Side-chain replacements in a minibinder against an Mrr domain protein

The target was a restriction endonuclease type IV Mrr domain-containing protein from Caudoviricetes.

Target sequence: MSKSKAKGTAFETLIVGYLKDTYPNVERRTLSGVHDKGDIAGTNKKLIWECKDHKTLNFSGWLKEAEVERGNANAEYGIVVAKRRGHGDAGAQYAVLTLEALVQLLKKAGLV

Starting binder sequence: NIFKELKTVFLEKVSGLDEKEEAKELAEDFVEFLENAEENPQYISKKALEELIKEFKEFAKEYSEELAEIFEELLELLANQ

Predicted structure:
């Protein structure tokens, strides 16, 4: 059986560390066993974060999971953060959104 | 840096352990984390590292009392820093 929980915990720790520059109160969501609000807490109630460290990429399935969690949390954005093999820098990992979500963010940022 | 030092110490301590696959995979996951932290030292505080090692110790208890004790030894090393 895979030990995906330990690997996931380690990846989340790295991502949380990176996010602290932007979100000082960010932390791992340590109440496990329920996946309905994502892996990371303390950023913004409108954001949920789903972290994935798998050998095989599955953006379609992971975006479906993030959408369920977004709905459960009544958030606006479900964000997948995925390990990018061969790239160790925390900020170099994949951040995956649907195109619609990205366009909504670009509008809010004044880039449209 | 501390992550490279911890990796060296951890690999020495796990050397020669005859562990079932689950414990070996857990040890490998921890080594991978240390390698990633070595590349991102500014993002892994001592407190975050200690918390992660505590979680790895708890994971290890299910599979290997010896591996769990090694994680406890790492916590003791860090507490003396």
């Amino acid at each position: 059986m895979s030990k995906s929980k330990a690997k996931g915990t380690a990846f989340e720790t790295l991502i949380v560390g990176y996010l602290k520059d932007t979100y000082p109160n960010v932390e791992r969501r340590t109440l496990s066993g329920v996946h309905d609000k994502g892996d990371i807490a303390g950023t913004n109630k409108k954001l949920i974060w789903e972290c994935k460290d798998h050998k095989t990429l599955n953006f379609s399935g992971w975006l479906k999971e993030a959408e369920v969690e977004r709905g459960n949390a009544n958030a606006e954005y479900g964000i997948v953060v995925a390990k990018r093999r061969g790239h160790g820098d925390a900020g170099a990992q994949y951040a995956v959104l649907t195109l619609e979500a990205l366009v909504q963010l670009l509008k809010k940022a004044g880039l449209v | 840096n501390i992550f490279k030092e911890l990796k060296t110490v951890f690999l020495e301590k796990v050397s020669g352990l005859d562990e079932k696959e689950e414990a070996k995979e857990l040890a490998e996951d921890f080594v991978e984390f240390l390698e990633n932290a070595e590349e991102n030292p500014q993002y892994i505080s001592k407190k975050a590292l200690e918390e992660l090692i505590k979680e790895f110790k708890e994971f290890a208890k299910e599979y290997s009392e010896e591996l769990a004790e090694i994680f406890e030894e790492l916590l003791e090393l860090l507490a003396n820093q």

All structures and binding outcomes described here were predicted by computer, not measured.

1. The starting binder served as the reference for Glu21→Leu and Glu32→Lys, both in helix 2. Glu21 had no lasting target contact, whereas Glu32 formed salt bridges with target Lys7 and Arg85, near target Asp53. Predicted binding was greatly reduced, and no reliable bound arrangement emerged. Reversing the charge beside two basic residues probably turned attraction into repulsion, although neither replacement was tested alone.

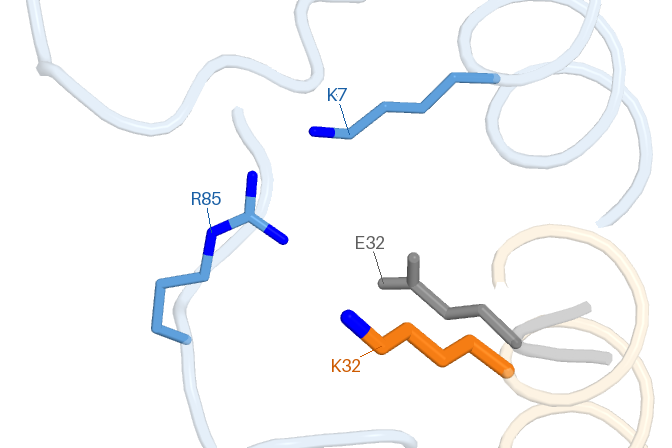
Glu32→Lys beside target Lys7 and Arg85, with the old side chain gray, the new one orange and target residues blue. In every panel, a dashed line is a polar contact in that particular model; the discussion ignores those that don't recur across predictions.

2. Glu22→Gln and Phe33→Asn also altered helix 2. Glu22 had no regular partner, while Phe33 rested on target Ala10 and Thr13. The result was a large predicted loss, with the binder's placement uncertain. A small polar amide was presumably unable to cover the methyl groups that the phenyl ring had buried.

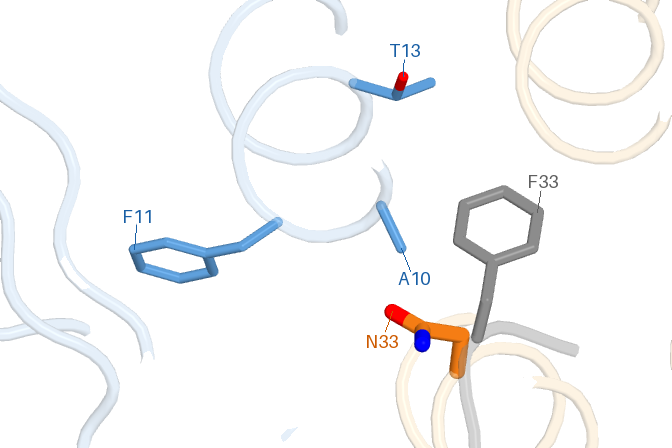
Phe33→Asn with target Ala10, Phe11 and Thr13.

3. Ile44→Gly changed a loop residue lying against target Thr13 and Leu14, and Phe56→Lys changed a helix 3 residue covering target Ala6 and Ala10. Together they sharply reduced predicted binding. The complex could not be modelled with confidence, plausibly because glycine removed one hydrophobic contact while lysine brought charge to another.

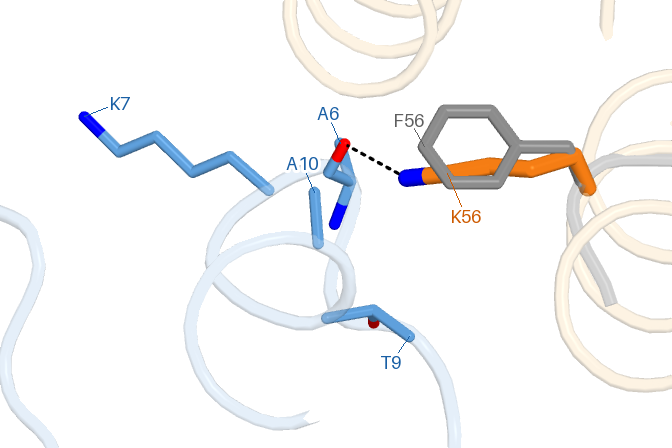
Phe56→Lys with target Ala6, Lys7, Thr9 and Ala10.

4. The binder's loop received Asn40→Glu and Tyr43→Glu. Asn40 had touched target Leu14, Asp89 and Ala90 and hydrogen-bonded to the backbone of Gly88 and Ala90; Tyr43 had lain across target Gly17, Tyr18 and Ala90. A large predicted loss followed. The binder shifted, Glu40 found no stable partner, and Glu43 met target Lys20 close to Asp21. Lost hydrogen bonds and repulsion between carboxylates may both have contributed.

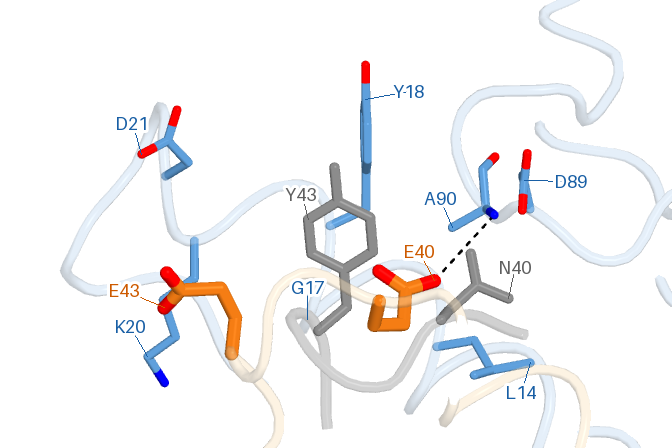
Asn40→Glu and Tyr43→Glu with target Leu14, Gly17, Tyr18, Lys20, Asp21, Asp89 and Ala90.

5. This variant combined Leu26→Ile and Asp29→Val in helix 2 with Phe59→Tyr and Tyr63→Asp in helix 3. Leu26 had grazed target Ala6, Asp29 had formed a salt bridge with target Lys7, Phe59 had covered target Lys5 and Ala6, and Tyr63 had made no consistent contact. Predicted binding was improved, and the variant became the reference. Ile26 met target Ser2, which Asp63 also brushed, and Val29 lay against target Ala6 and Lys7. Tyr59 kept the ring's contacts and added a hydrogen bond to target Thr9. Elsewhere, binder Phe33 and Asn36 reached target Leu14, while binder Glu32 lost its bridge to target Lys7. Added nonpolar packing and the new hydrogen bond could explain the gain, but no single replacement could be credited.

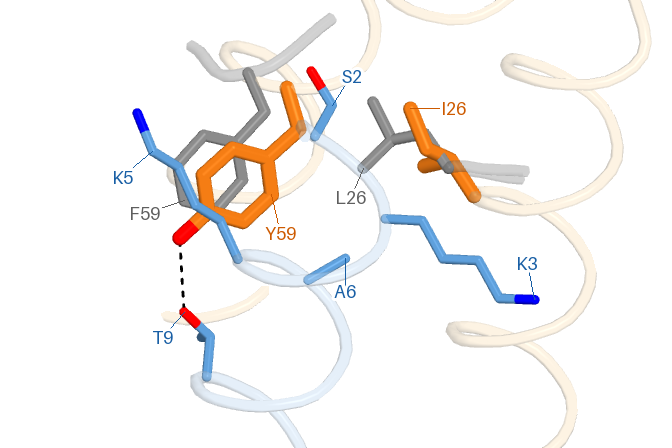
Phe59→Tyr and Leu26→Ile with target Ser2, Lys3, Lys5, Ala6 and Thr9.

6. Glu25→Asp, Phe33→Ile, Tyr43→Glu and Leu52→Glu were made in the new reference. Glu25, in helix 2, had paired with target Lys3, and Tyr43 had rested on target Gly17 and Tyr18. Phe33 and the helix 3 residue Leu52 had shared target Ala10 and Thr13. Predicted binding was much reduced, leaving no dependable model of the complex. The likely cost lay in removing two aromatic rings and placing carboxylates at packed sites, where they would have to shed water.

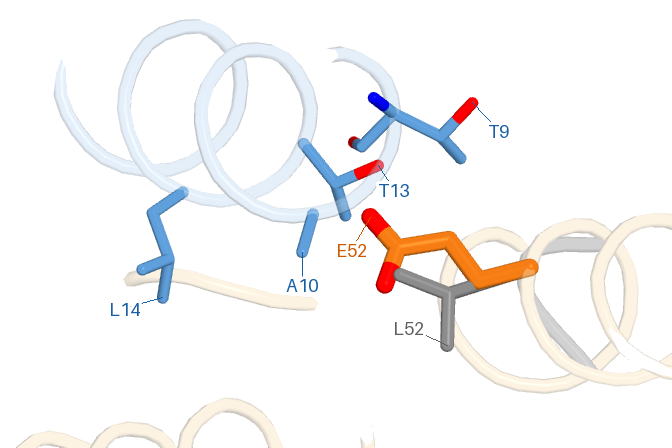
Leu52→Glu, superimposed on the reference pose, with target Thr9, Ala10, Thr13 and Leu14.

7. The next replacements were Glu32→Arg, Asn40→Met, Leu52→Ile and Glu55→Leu. In the reference, Glu32 paired with target Lys83, Asn40 lightly touched target Asp89, and Leu52 covered target Thr9, Ala10 and Thr13. Glu55, in helix 3, hydrogen-bonded to target Thr9 and paired with target Arg28. The predicted loss was large, and the binder could not be placed reliably. Removing the acidic partners of two basic target residues offered a plausible cause, though the other replacements may have added to it.

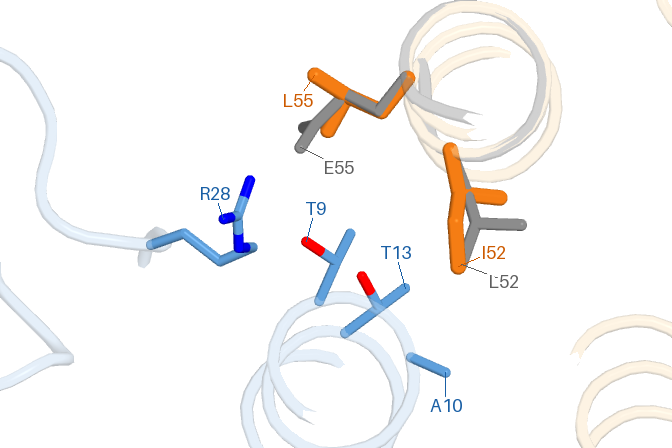
Leu52→Ile and Glu55→Leu with target Thr9, Ala10, Thr13 and Arg28.

8. Glu25→Asn and Glu55→Thr replaced the salt-bridge partners of target Lys3 and Arg28, while Ile44→Val and Leu52→Asp replaced two residues seated on target Thr13. This combination greatly reduced predicted binding. Asn25 still touched target Lys3 and Thr55 target Thr9, but both bridges were gone. Val44 scarcely reached target Thr13 and Leu14. Asp52 hydrogen-bonded to target Thr13, apparently too little to repay the lost charge pairing and looser packing.

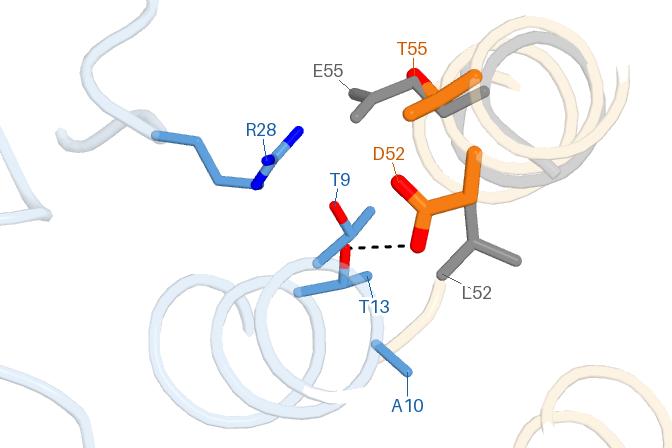
Leu52→Asp and Glu55→Thr with target Thr9, Ala10, Thr13 and Arg28.

9. Glu32→Tyr and Asn36→Gln in helix 2 accompanied Leu52→Gln and Phe56→Trp. Glu32 had paired with target Lys83, Asn36 had touched target Leu14 and Gly88, and Leu52 and Phe56 had together covered target Ala6, Thr9, Ala10 and Thr13. The outcome was a large predicted loss. Tyr32 lay against target Lys7 and hydrogen-bonded to target Asp53, Gln36 made only glancing contacts, Gln52 hydrogen-bonded to target Thr13, and Trp56 sat on target Ala10. Binder Glu55 lost its hold on target Thr9, suggesting that the new side chains had disturbed the fit of helix 3.

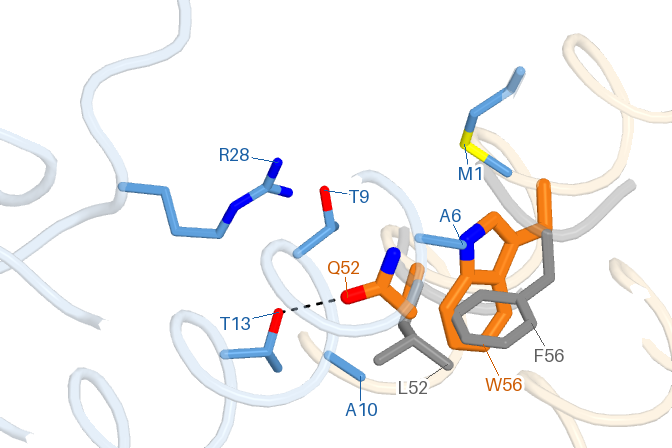
Leu52→Gln and Phe56→Trp with target Ala6, Thr9, Ala10, Thr13 and Arg28.

10. Val29→Leu, Ala37→Asp, Tyr43→Asn and Asp63→Arg were introduced together. Val29 had contacted target Ala6 and Lys7, and Tyr43 target Gly17 and Tyr18. Ala37, in helix 2, had just reached target Leu14, as Asp63 had target Ser2. Predicted binding was strongly reduced, with no convincing bound structure. Loss of the tyrosine ring and a new charge beside the target leucine were possible causes, but their effects could not be separated from the rest.

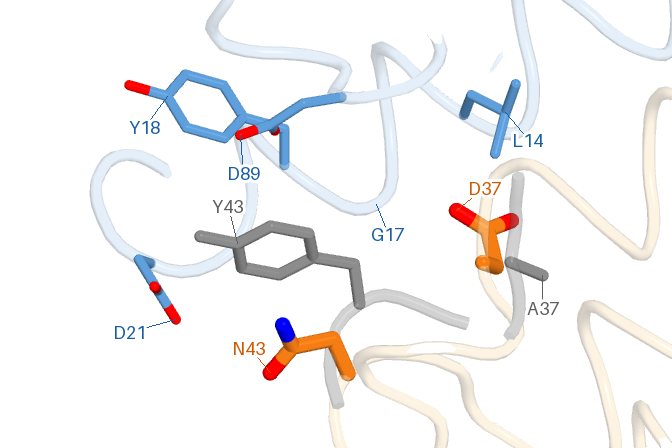
Tyr43→Asn and Ala37→Asp, superimposed on the reference pose, with target Leu14, Gly17, Tyr18, Asp21 and Asp89.

11. Val29→Gln was paired with Asn36→Val. Val29 had lain on target Ala6 and Lys7, and Asn36 on target Leu14 and Gly88. A large predicted loss resulted. Gln29 retained only target Lys7 and Val36 only target Leu14. Binder Phe33 and Phe56 also lost some packing, although binder Asn40 regained its hydrogen bonds to the target backbone. A flexible, polar glutamine may have suited the alanine surface poorly, but these modest changes did not fully explain the size of the loss.

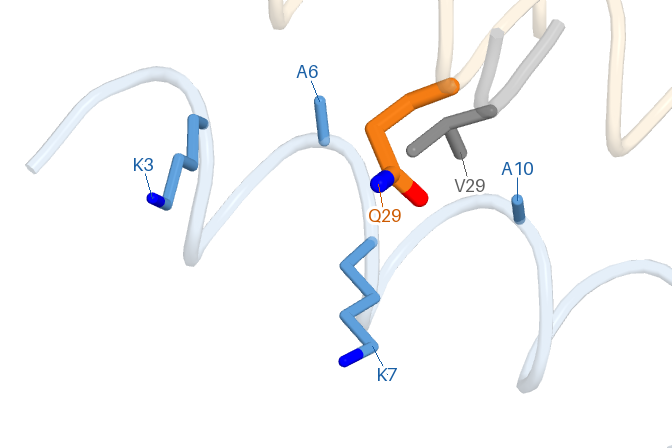
Val29→Gln with target Lys3, Ala6, Lys7 and Ala10.

12. Phe33→Tyr and Phe56→Tyr each added a hydroxyl to a ring. Phe33 had covered target Ala10, Thr13 and Leu14, and Phe56 target Ala6 and Thr9. Predicted binding was greatly reduced. Tyr33 stayed on target Ala10 and Thr13, while Tyr56 kept the old contacts and hydrogen-bonded to the backbone of target Ala6. Binder Asn36 lost its packing. The hydroxyls may have cost more in crowding and desolvation than the hydrogen bond returned.

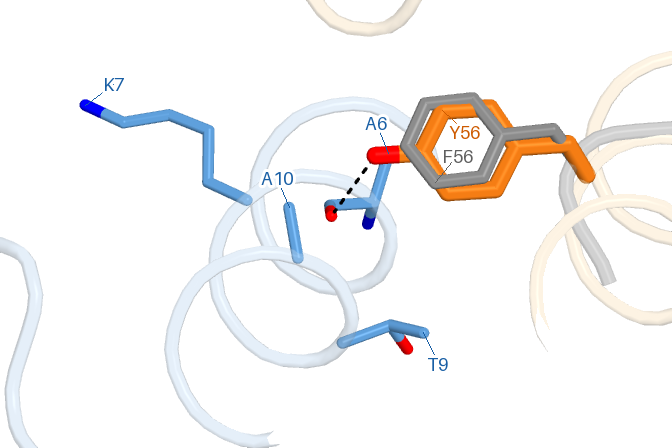
Phe56→Tyr with target Ala6, Lys7, Thr9 and Ala10.

13. Asn40→Asp and Leu52→Glu introduced two acids. Asn40 had skimmed target Asp89, and Leu52 had rested on target Thr9, Ala10 and Thr13. The pair brought a large predicted loss, and the binding geometry was left unresolved. Asp40 may have been repelled by the target aspartate, while Glu52 would have faced an uncharged surface better matched by hydrocarbon.

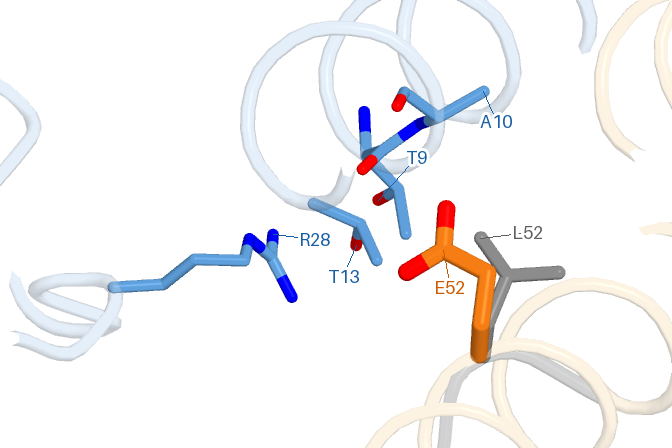
Leu52→Glu, superimposed on the reference pose, with target Thr9, Ala10, Thr13 and Arg28.

14. Phe56→Thr and Tyr59→Arg replaced neighboring rings on helix 3. Both had covered target Ala6 and Thr9, with Tyr59 also touching target Lys5 and hydrogen-bonding to Thr9. Predicted binding was sharply reduced, and no trustworthy complex was obtained. Threonine was probably too small to fill the space, and arginine would have brought positive charge close to the target lysine.

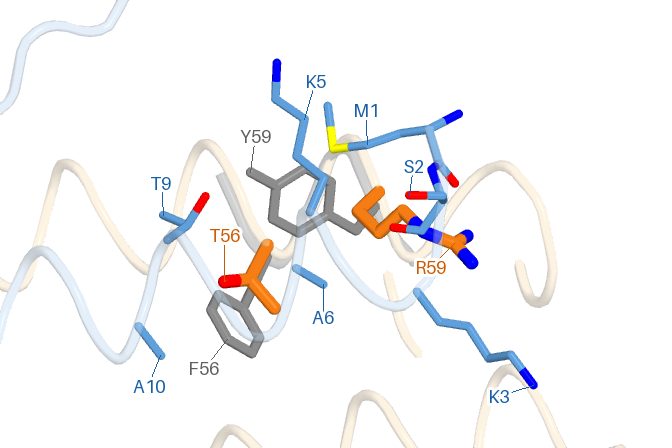
Tyr59→Arg and Phe56→Thr with target Ser2, Lys3, Lys5, Ala6, Thr9 and Ala10.

15. Glu25→Asp and Leu52→Val each shortened a side chain. Glu25 had formed a salt bridge with target Lys3, and Leu52 had spanned target Thr9, Ala10 and Thr13. The variant gave a predicted gain and became the reference. Asp25 preserved the bridge, while Val52 contacted only target Thr13. Binder Asn40 settled against target Leu14 and Asp89 and hydrogen-bonded to the Gly88 backbone, as binder Phe33 and Asn36 left target Leu14. The shorter side chains may have let the loop seat better, though the contacts alone did not account for the gain or assign it to either replacement.

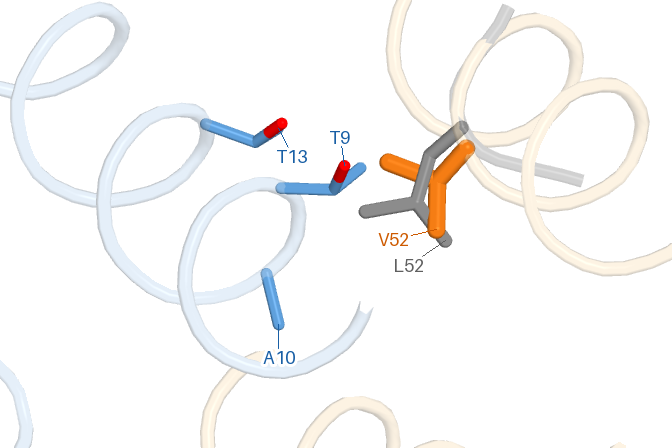
Leu52→Val with target Thr9, Ala10 and Thr13.

16. This reference received Phe33→Asn, Tyr43→Gly, Glu55→Pro and Phe56→Tyr. Phe33 had covered target Ala10 and Thr13, and Tyr43 target Gly17, Tyr18 and Ala90. Glu55 had engaged target Thr9 and Arg28, and Phe56 target Ala6 and Thr9. The predicted loss was large, with no well-defined placement for the binder. Removing two rings and a salt bridge probably stripped away much of the interface, and proline may have distorted helix 3.

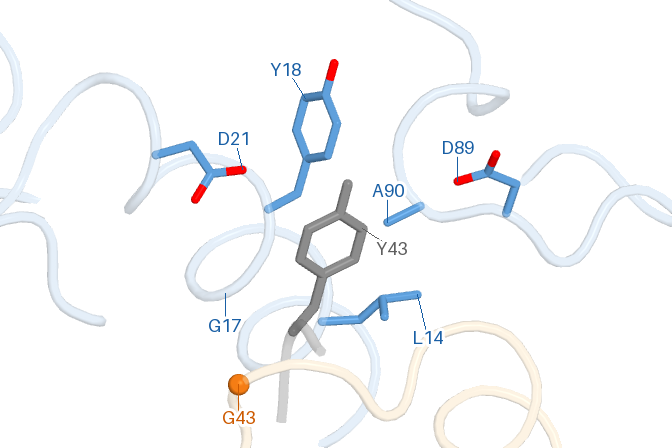
Tyr43→Gly, superimposed on the reference pose, with target Leu14, Gly17, Tyr18, Asp21, Asp89 and Ala90.

Variant 15 was the best design overall, carrying Glu25→Asp, Leu26→Ile, Asp29→Val, Leu52→Val, Phe59→Tyr and Tyr63→Asp. Its interface was modelled with confidence, and its predicted binding was greatly improved over the starting binder.

Final binder sequence: NIFKELKTVFLEKVSGLDEKEEAKDIAEVFVEFLENAEENPQYISKKALEEVIKEFKEYAKEDSEELAEIFEELLELLANQ

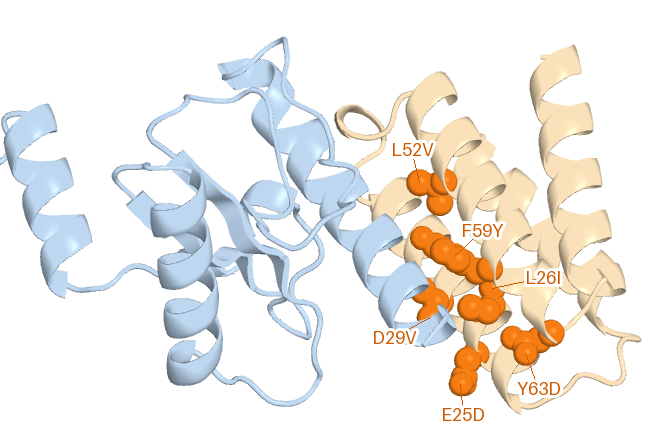
The whole final complex, with the target pale blue, the binder pale orange and side chains that differ from the start as orange spheres.

The predictions favored a largely nonpolar cover for the target helix bearing Ala6, Thr9, Ala10, Thr13 and Leu14. On the binder, this meant phenylalanine at 33 and 56, isoleucine at 44, and compact valines at 29 and 52, with Ile26 and Tyr43 extending the cover at either end. Around it, the favored polar groups had specific partners. Binder Asp25, Glu32 and Glu55 paired with target Lys3, Lys83 and Arg28, respectively. Binder Tyr59 and Glu55 hydrogen-bonded to target Thr9, binder Glu62 to target Ser2, and binder Asn40 to the target backbone at Gly88 and Ala90.

The predictions disfavored binders that lost those salt-bridging acids, placed an acid at 40, 43 or 52, gave up the ring at 33, 43, 56 or 59, or enlarged the phenylalanines at 33 and 56. New hydrogen bonds from positions 52 and 56 did not rescue the variants that made them. Because every variant carried several replacements, these preferences remained inferences from combinations.